The target is a peptidase A2 domain-containing protein from Paenibacillaceae, and the sequence used here may be just one domain of it. The binding site is a largely hydrophobic surface of strands and loops, with polar residues from a helix alongside.

Target sequence: MRIQIQNGLPIVSMTLKQDQKSIHLTNVLFDTGCAATVFDTDLLSRIGIQIDFMNGKAKRMYGIGGTSEICYEQIIPNLKIDTIQFTSFPIQLGSIQEPYGFDGILGIDFMLRAKLKADFESLQIFYSS

The starting design, a 77-residue minibinder: MVKLKVLEKLPIKLSSKTVVLLVEDQNGNREWVPGLVENGEVHVWVKVDGKVYEFIFPLDSLSGDIVNLEVEATREV

Predicted structure:
């Protein structure tokens, strides 16, 4: 995985797959300061991931300086992100493409689960297999 | 008869087809819930005393951010 620096921010690309459908996201913010991974709801709907109005939970996400956003957390069964298969992965869904221009925010929860190593000298991210 | 108070419409969107609402159930519990906007109506699902209920009301009843609407459950899910 390569990091592209855009407007001073680390941007990555990744492919999400569920069942027989996939989407390639090219504008995902790599953010070690974000506790949980967020993807744009309307983008994920293209591969059949919909808001689970009955079983998800609205959660407040806090940023530095006390700012917060409301996201919707739900468990996505059998989600594949790049080469990594998750049996059960809680993700945050929200409207982020329109207000921020990102397809998603890759948070520390994914980085720990995927055991990532980020090298800012080479601008590369390595999955640990 | 299960009732729900819709207190606020938050300025936050989860998707192009949803609203986010602050609601209060008959036990006084408050939570943020998504509402599905479809055919001029809003559909909300809330768990009350271990059971999920669907509440349906007109979208135009959500004028402004402070709503103060009380609705009865349309059905148990």
């Amino acid at each position: 995985m390569r990091i592209q620096i855009q407007n001073g921010l680390p941007i990555v690309s990744m492919t999400l797959k569920q069942d027989q459908k996939s989407i390639h996201l090219t504008n995902v913010l790599f953010d070690t300061g974000c506790a949980a991974t967020v993807f744009d709801t309307d983008l994920l709907s293209r591969i059949g991931i919909q808001i689970d109005f009955m079983n998800g939970k609205a959660k407040r996400m806090y940023g530095i300086g006390g700012t917060s956003e409301i996201c919707y957390e739900q468990i996505i069964p059998n989600l594949k992100i790049d080469t990594i298969q998750f049996t059960s992965f809680p993700i945050q869904l929200g409207s982020i493409q329109e207000p921020y221009g990102f397809d998603g925010i890759l948070g520390i929860d994914f980085m720990l689960r995927a055991k990532l190593k980020a090298d800012f000298e080479s601008l590369q991210i390595f999955y640990s297999s | 008869m299960v009732k729900l108070k819709v207190l606020e419409k938050l300025p936050i969107k989860l998707s192009s087809k949803t609203v986010v609402l602050l609601v209060e159930d008959q036990n006084g519990n408050r939570e943020w819930v998504p509402g599905l906007v479809e055919n001029g109506e809003v559909h909300v699902w809330v768990k009350v005393d271990g059971k999920v209920y669907e509440f349906i009301f007109p979208l135009d009843s959500l004028s402004g951010d402070i709503v103060n609407l009380e609705v009865e459950a349309t059905r148990e899910v």

The structures and effects on binding described here are a computer model's predictions, presumably sensible but never measured.

At the start, the binder meets the target in two ways. A binder loop lays I12 on target I70, L14 on target I51, C71 and Y72, and S15 on target T41, while its backbone hydrogen-bonds to target T41 and D42. The binder's strands supply most of the rest: T18, P34, L36 and W45 gather around target F53, and W32 lies against target R60 and I70. Each step mutates the best design so far, called the reference, and is judged against it.

Step 1 changes L to K at position 14, and predicted binding is reduced. The leucine rests on target I51, C71 and Y72, whereas the lysine variant cannot be placed reliably. A charged side chain probably suits this nonpolar patch poorly, and L14 stays.

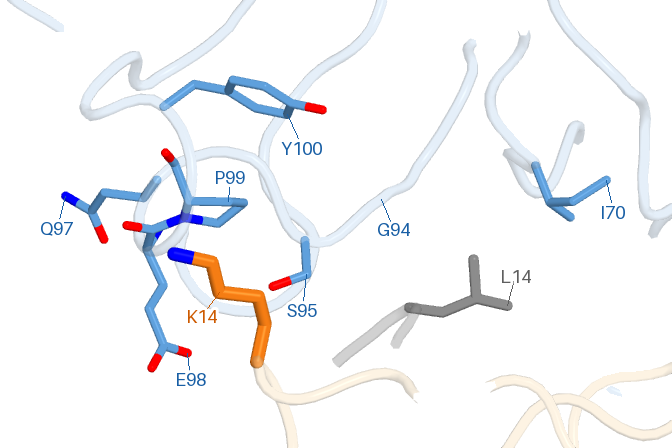
L to K at position 14 is overlaid on the earlier pose, with the old side chain gray, the new one orange and target residues, including I70, S95 and E98, blue. Dashes in these pictures mark polar contacts in a single prediction; the text counts only contacts that most of the models share.

Step 2, W to I at position 32, is predicted to strengthen binding. On the binder's third strand, the tryptophan leans on target R60 and I70, while the isoleucine meets target A58 instead. A compact hydrophobic group may fit here more easily than a broad ring. The design with I32 becomes the reference.

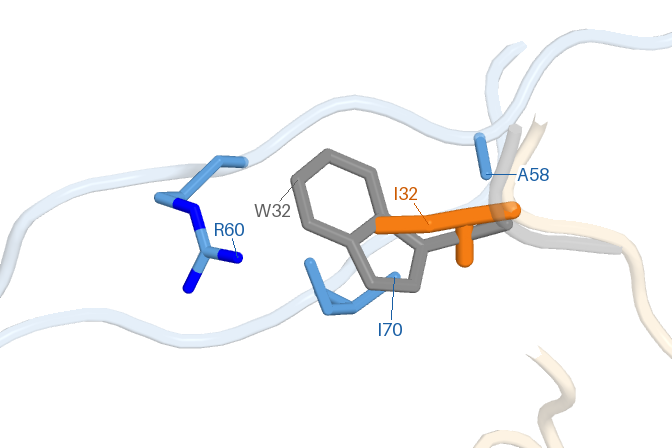
W to I at position 32 is shown with target A58, R60 and I70.

In step 3, N to D at position 39 leaves predicted binding essentially unchanged. Neither residue keeps up any contact with the target from this loop, so the new charge presumably has little to act on. The reference retains N39.

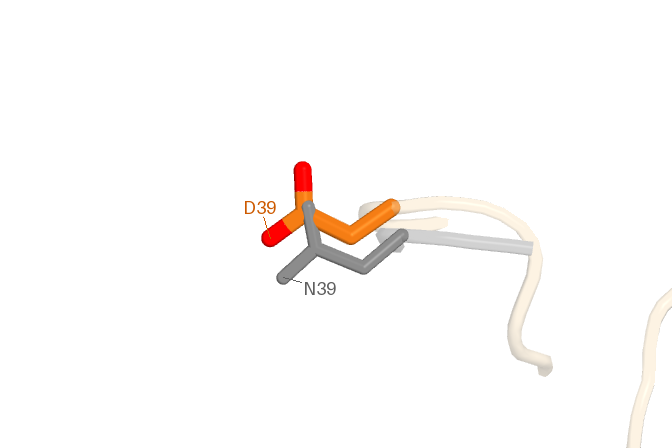
N to D at position 39 has no target residue near enough to draw.

Step 4 tries W to Y at position 45, which is expected to hurt. From the fourth strand, both rings reach target F53 and M54, and the variant even gains a salt bridge between binder K13 and target E98. The smaller, more polar tyrosine may cover these hydrophobic residues less well. W45 is kept.

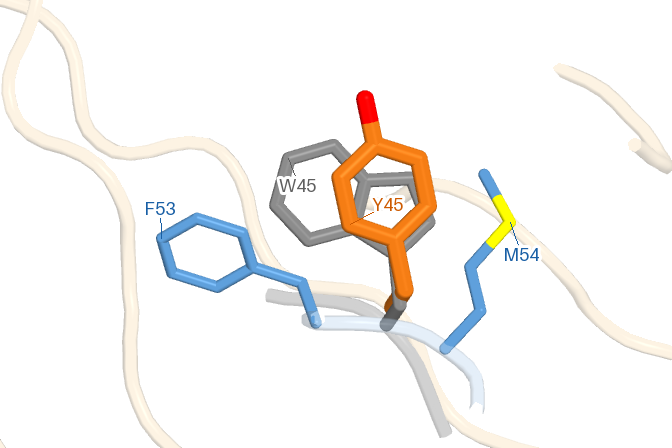
W to Y at position 45 appears beside target F53 and M54.

Step 5 combines K to L at position 13, L to A at position 14, S to A at position 15 and L to I at position 36. Predicted binding is greatly reduced, and no trustworthy bound arrangement emerges. Alanine is probably too short to replace leucine against target I70, C71 and Y72, although the mutations cannot be judged separately here. All are dropped.

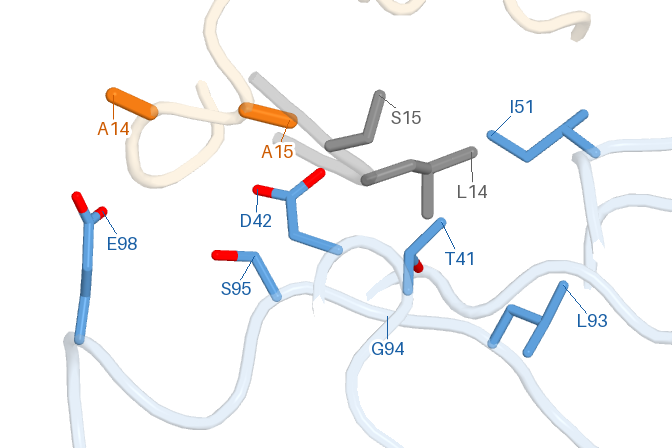
L to A at position 14 and S to A at position 15 are overlaid on the earlier pose near target T41, D42 and I51.

Step 6 makes I to L at position 12, K to L at position 13, L to V at position 14 and S to N at position 16, and is expected to hurt badly. The original loop runs along target I70, Y72 and T41, but the variant's position is uncertain. Even fairly conservative swaps may add up to a poor fit, so the reference stands.

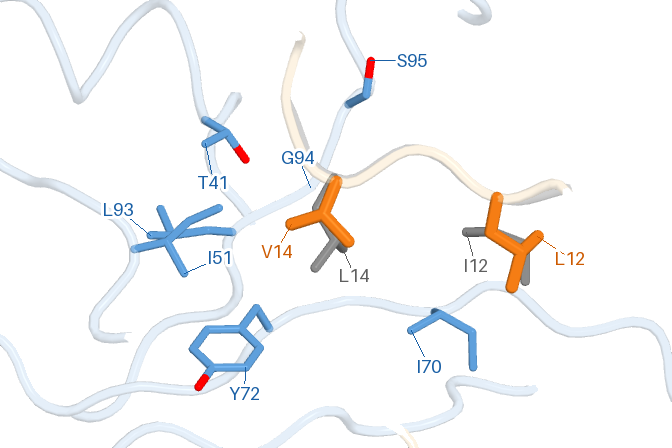
L to V at position 14 and I to L at position 12 are shown with target T41, I51, I70 and Y72.

Step 7 applies L to K at position 14 with I32 now present, and is predicted to weaken binding. Leucine's contacts with target T41, I70, C71 and Y72 give way to a glancing touch on target S95. The binder shifts, so its S15 leaves target T41 and its V20 meets target I70 and Y72. This suggests that L14, which is retained, holds the loop in place.

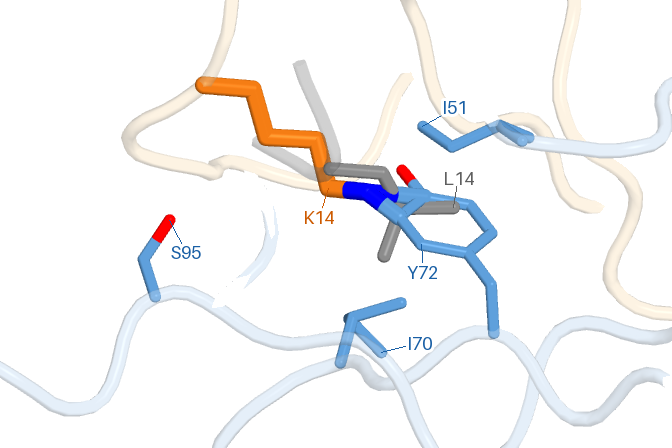
L to K at position 14 is shown with the old binder overlaid on the new pose, near target I51, I70, Y72 and S95.

With S to N at position 15, step 8 makes little difference to predicted binding. Asparagine sits against target T41 as serine does, though binder L14 loses touch with target C71. The position seems to accept either small, neutral polar residue, and S15 remains.

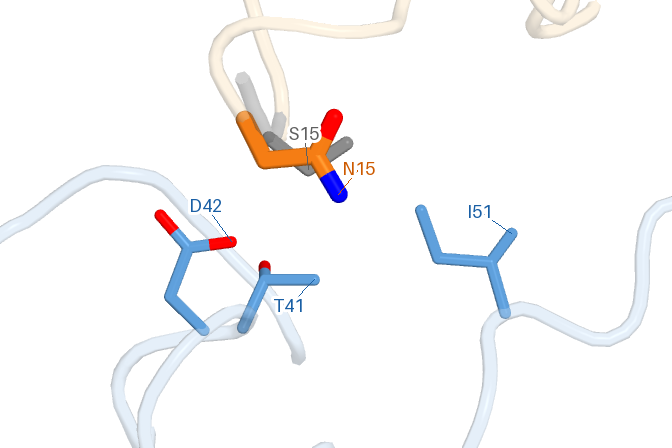
S to N at position 15 is drawn with target T41, D42 and I51.

Step 9 brings together I to A at position 12, K to L at position 13, S to V at position 15 and W to F at position 45. Predicted binding falls sharply, and the variant has no dependable placement. Shrinking the side chains that cover target I70, F53 and M54 may loosen both parts of the interface at once. None of these mutations is kept.

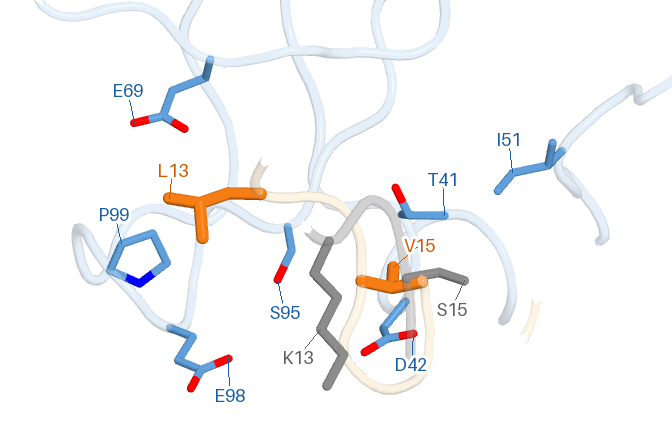
K to L at position 13 and S to V at position 15 appear with target T41, D42, S95 and E98.

Step 10 changes L to I at position 36, and predicted binding is reduced. Both isomers touch target F53 from the third strand, so the contacts do not explain the loss. Isoleucine branches closer to the backbone and may meet the ring less snugly. L36 stays.

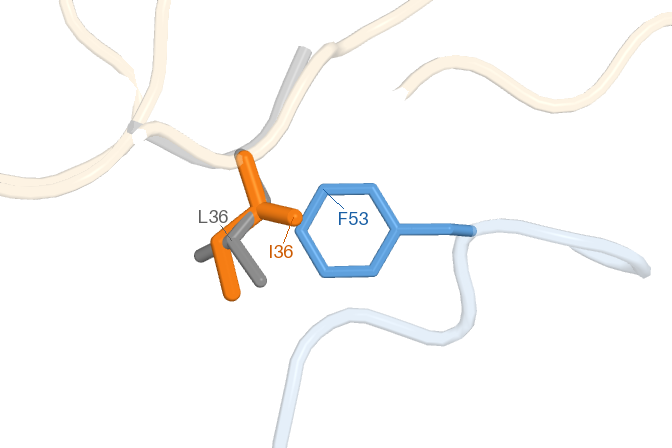
L to I at position 36 is shown beside target F53.

Step 11 introduces S to D at position 15, S to Q at position 16, L to M at position 36 and W to Y at position 45, a set expected to hurt. Binder D15 puts a negative charge near target D42, and Q16 loses serine's faint contact with that residue. Binder M36 and Y45 keep their partners, but L14 leaves target C71. Charge repulsion is a plausible contributor, as is the tyrosine already tested alone. The set is discarded.

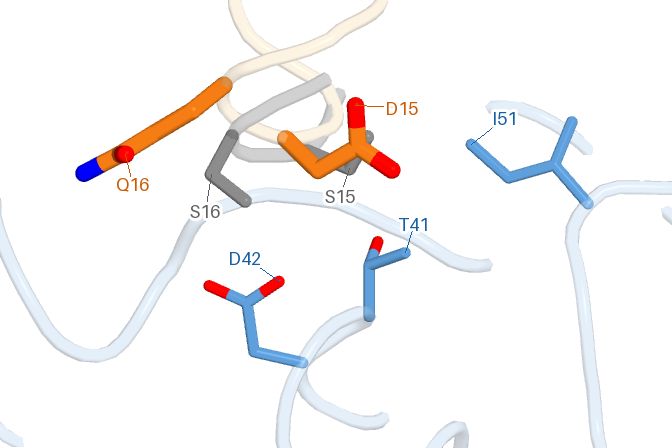
S to D at position 15 and S to Q at position 16 are drawn with target T41, D42 and I51.

Step 12 tries I to E at position 12, which is expected to help. Like isoleucine, the glutamate lies against target I70, but it also forms a salt bridge with target R60. Binder V20 settles on target I70 too. Glutamate probably suits this spot because it pairs a nonpolar stem with a charged tip. E12 joins I32 in the reference.

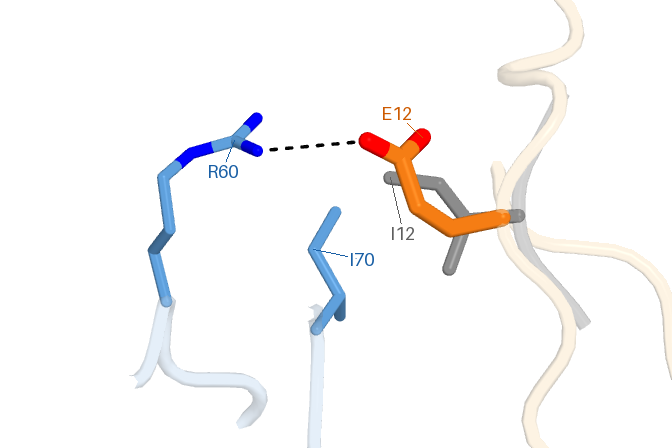
I to E at position 12 is shown with target R60 and I70.

In step 13, S to L at position 16 is predicted to weaken binding. In the current reference, this loop serine hydrogen-bonds to target D42 through both backbone and side chain, whereas leucine only grazes it. A hydroxyl is a natural partner for a carboxylate, and losing it likely explains the result. S16 is kept.

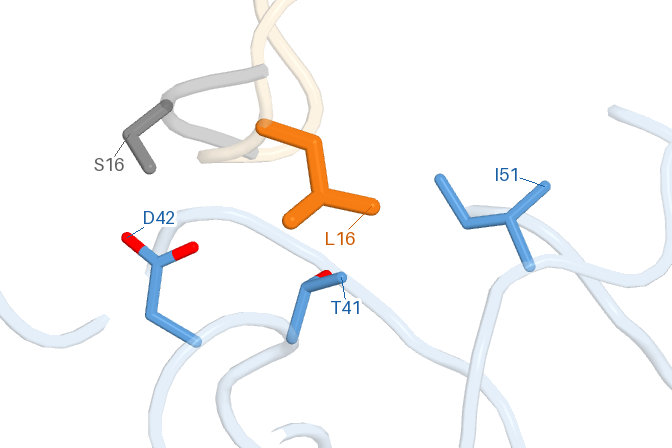
S to L at position 16 appears with target T41, D42 and I51.

Step 14 combines K to I at position 13, L to F at position 14, P to I at position 34 and W to Q at position 45. Predicted binding is much reduced, with no reliable pose to inspect. In the reference, binder L14 hydrogen-bonds through its backbone to target T41 and S95, P34 rests on target F53 and Y72, and W45 covers target F53 and M54. Disturbing any of these could matter, and the reference stands.

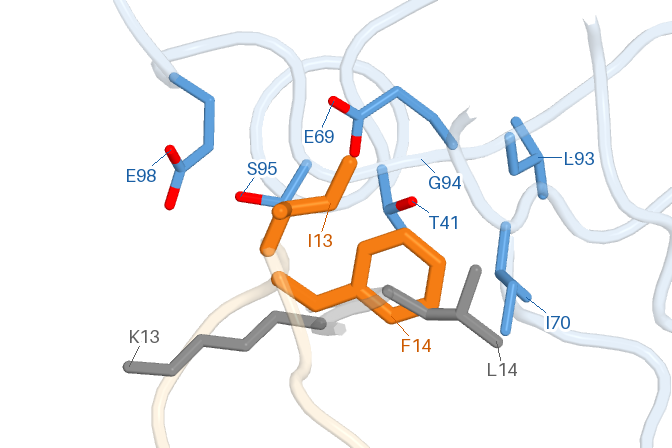
L to F at position 14 and K to I at position 13 are overlaid on the earlier pose near target T41, I70 and S95.

Step 15 makes W to Q at position 45 alone, and predicted binding drops steeply. Glutamine scarcely reaches target F53 and M54, and binder T18 also loses its contact with target F53. Together with the milder loss for tyrosine, this suggests that the position needs a large nonpolar surface. W45 remains.

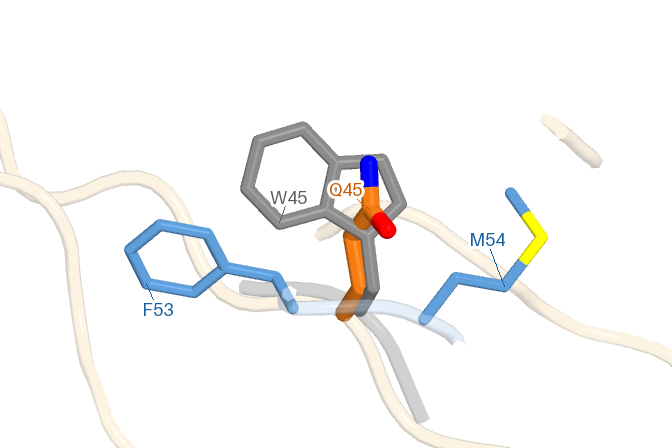
W to Q at position 45 is drawn beside target F53 and M54.

Step 16 makes E to P at position 12, K to P at position 13, V to Y at position 20 and E to R at position 31, leaving predicted binding about the same. Binder P12 gives up the contacts with target R60 and I70, while P13 makes a backbone hydrogen bond to target S95. On the second strand, Y20 reaches target A58 and Y72 as well as I70, and R31 has no lasting partner. Binder L10 gains target I70, and L14 trades target I70 and C71 for T41 and I51. Gains and losses may cancel, and the mutations are not carried forward.

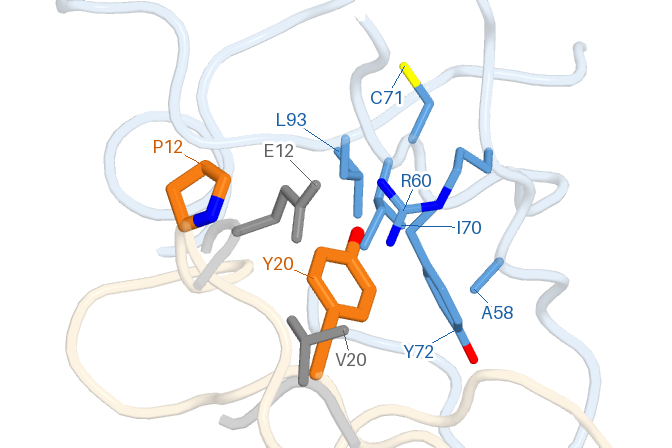
V to Y at position 20 and E to P at position 12 are shown with target A58, R60, I70 and Y72.

Step 17 combines L to M at position 10, V to F at position 20, N to D at position 39 and D to S at position 60. Predicted binding is improved. Where valine meets only target I70, F20 spreads across target A58, I70, C71 and Y72, and loop residue M10 rests on target I70, which leucine merely brushes. Binder positions 39 and 60 have no lasting target contact before or after. Fuller hydrophobic coverage is the likely benefit, though no single mutation can take the credit.

The loop adjusts as well. Binder E12 now hydrogen-bonds to the backbone of target I70 and sits near the like-charged target E69, K13 pairs backbones with target S95, and L14 leaves target I70 and C71. All four mutations enter the reference.

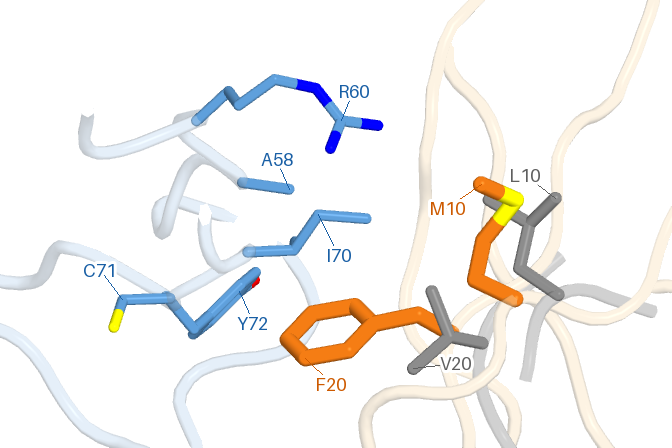
V to F at position 20 and L to M at position 10 appear with target A58, I70, C71 and Y72.

Step 18 tries L to Y at position 14, T to W at position 18, I to E at position 32 and V to E at position 77, and is predicted to weaken binding severely. The variant cannot be positioned with confidence. Large rings may crowd the space near target I51 that binder L14 and T18 occupy, while the glutamates replace nonpolar contacts with target A58, I70 and M54. The reference is retained.

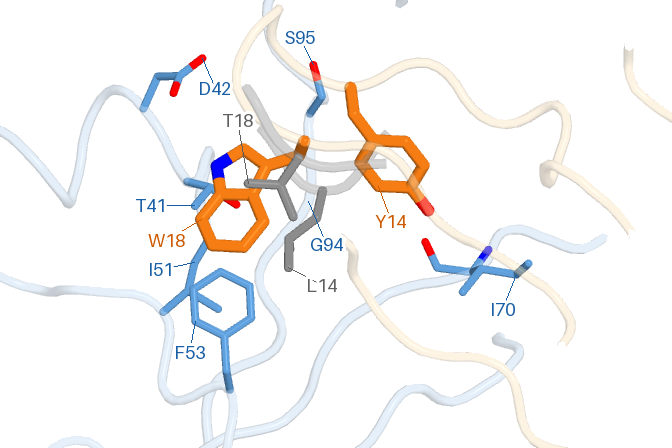
L to Y at position 14 and T to W at position 18 are overlaid on the earlier pose near target T41, I51 and F53.

The best design overall is the one from step 17, carrying M10, E12, F20, I32, D39 and S60. Its predicted binding is far better than that of the starting design, and its interface is modelled with confidence.

Final sequence: MVKLKVLEKMPEKLSSKTVFLLVEDQNGNREIVPGLVEDGEVHVWVKVDGKVYEFIFPLSSLSGDIVNLEVEATREV

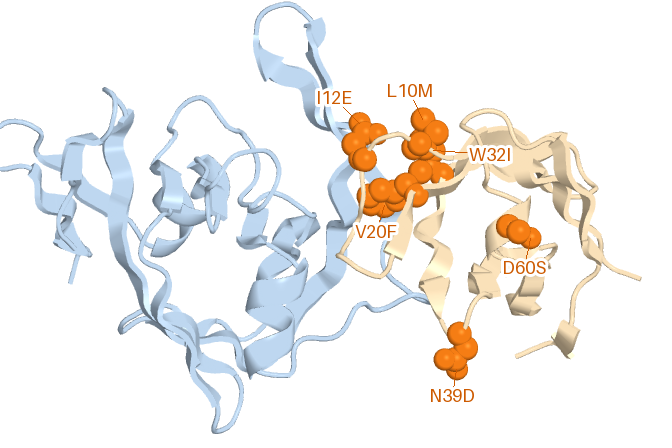
The whole final complex shows the target in pale blue and the binder in pale orange, with side chains that differ from the start as orange spheres.

For this target, the predictions favor well-fitted hydrophobic side chains beside a hydrogen-bonded loop. Around target F53 and M54, they prefer tryptophan at binder position 45 and leucine at 36, accompanied by T18, P34 and V77, none of which is tested alone. Around target A58, I70 and Y72, they favor a compact isoleucine at binder position 32 and, as part of a combined change, phenylalanine at 20 and methionine at 10. In the loop, they favor leucine at 14, with its backbone bonded to target T41 and S95, a small neutral polar residue at 15, and serine at 16 facing target D42. Glutamate is preferred to isoleucine at 12, although its salt bridge to target R60 does not persist in the final model.

The changes to avoid, by these predictions, are a positive charge at binder position 14, a smaller or more polar residue at 45 and a bulky nonpolar one at 16. The combined mutations also argue, less firmly, against an acid next to target D42, charges facing the hydrophobic surface and resizing binder L14.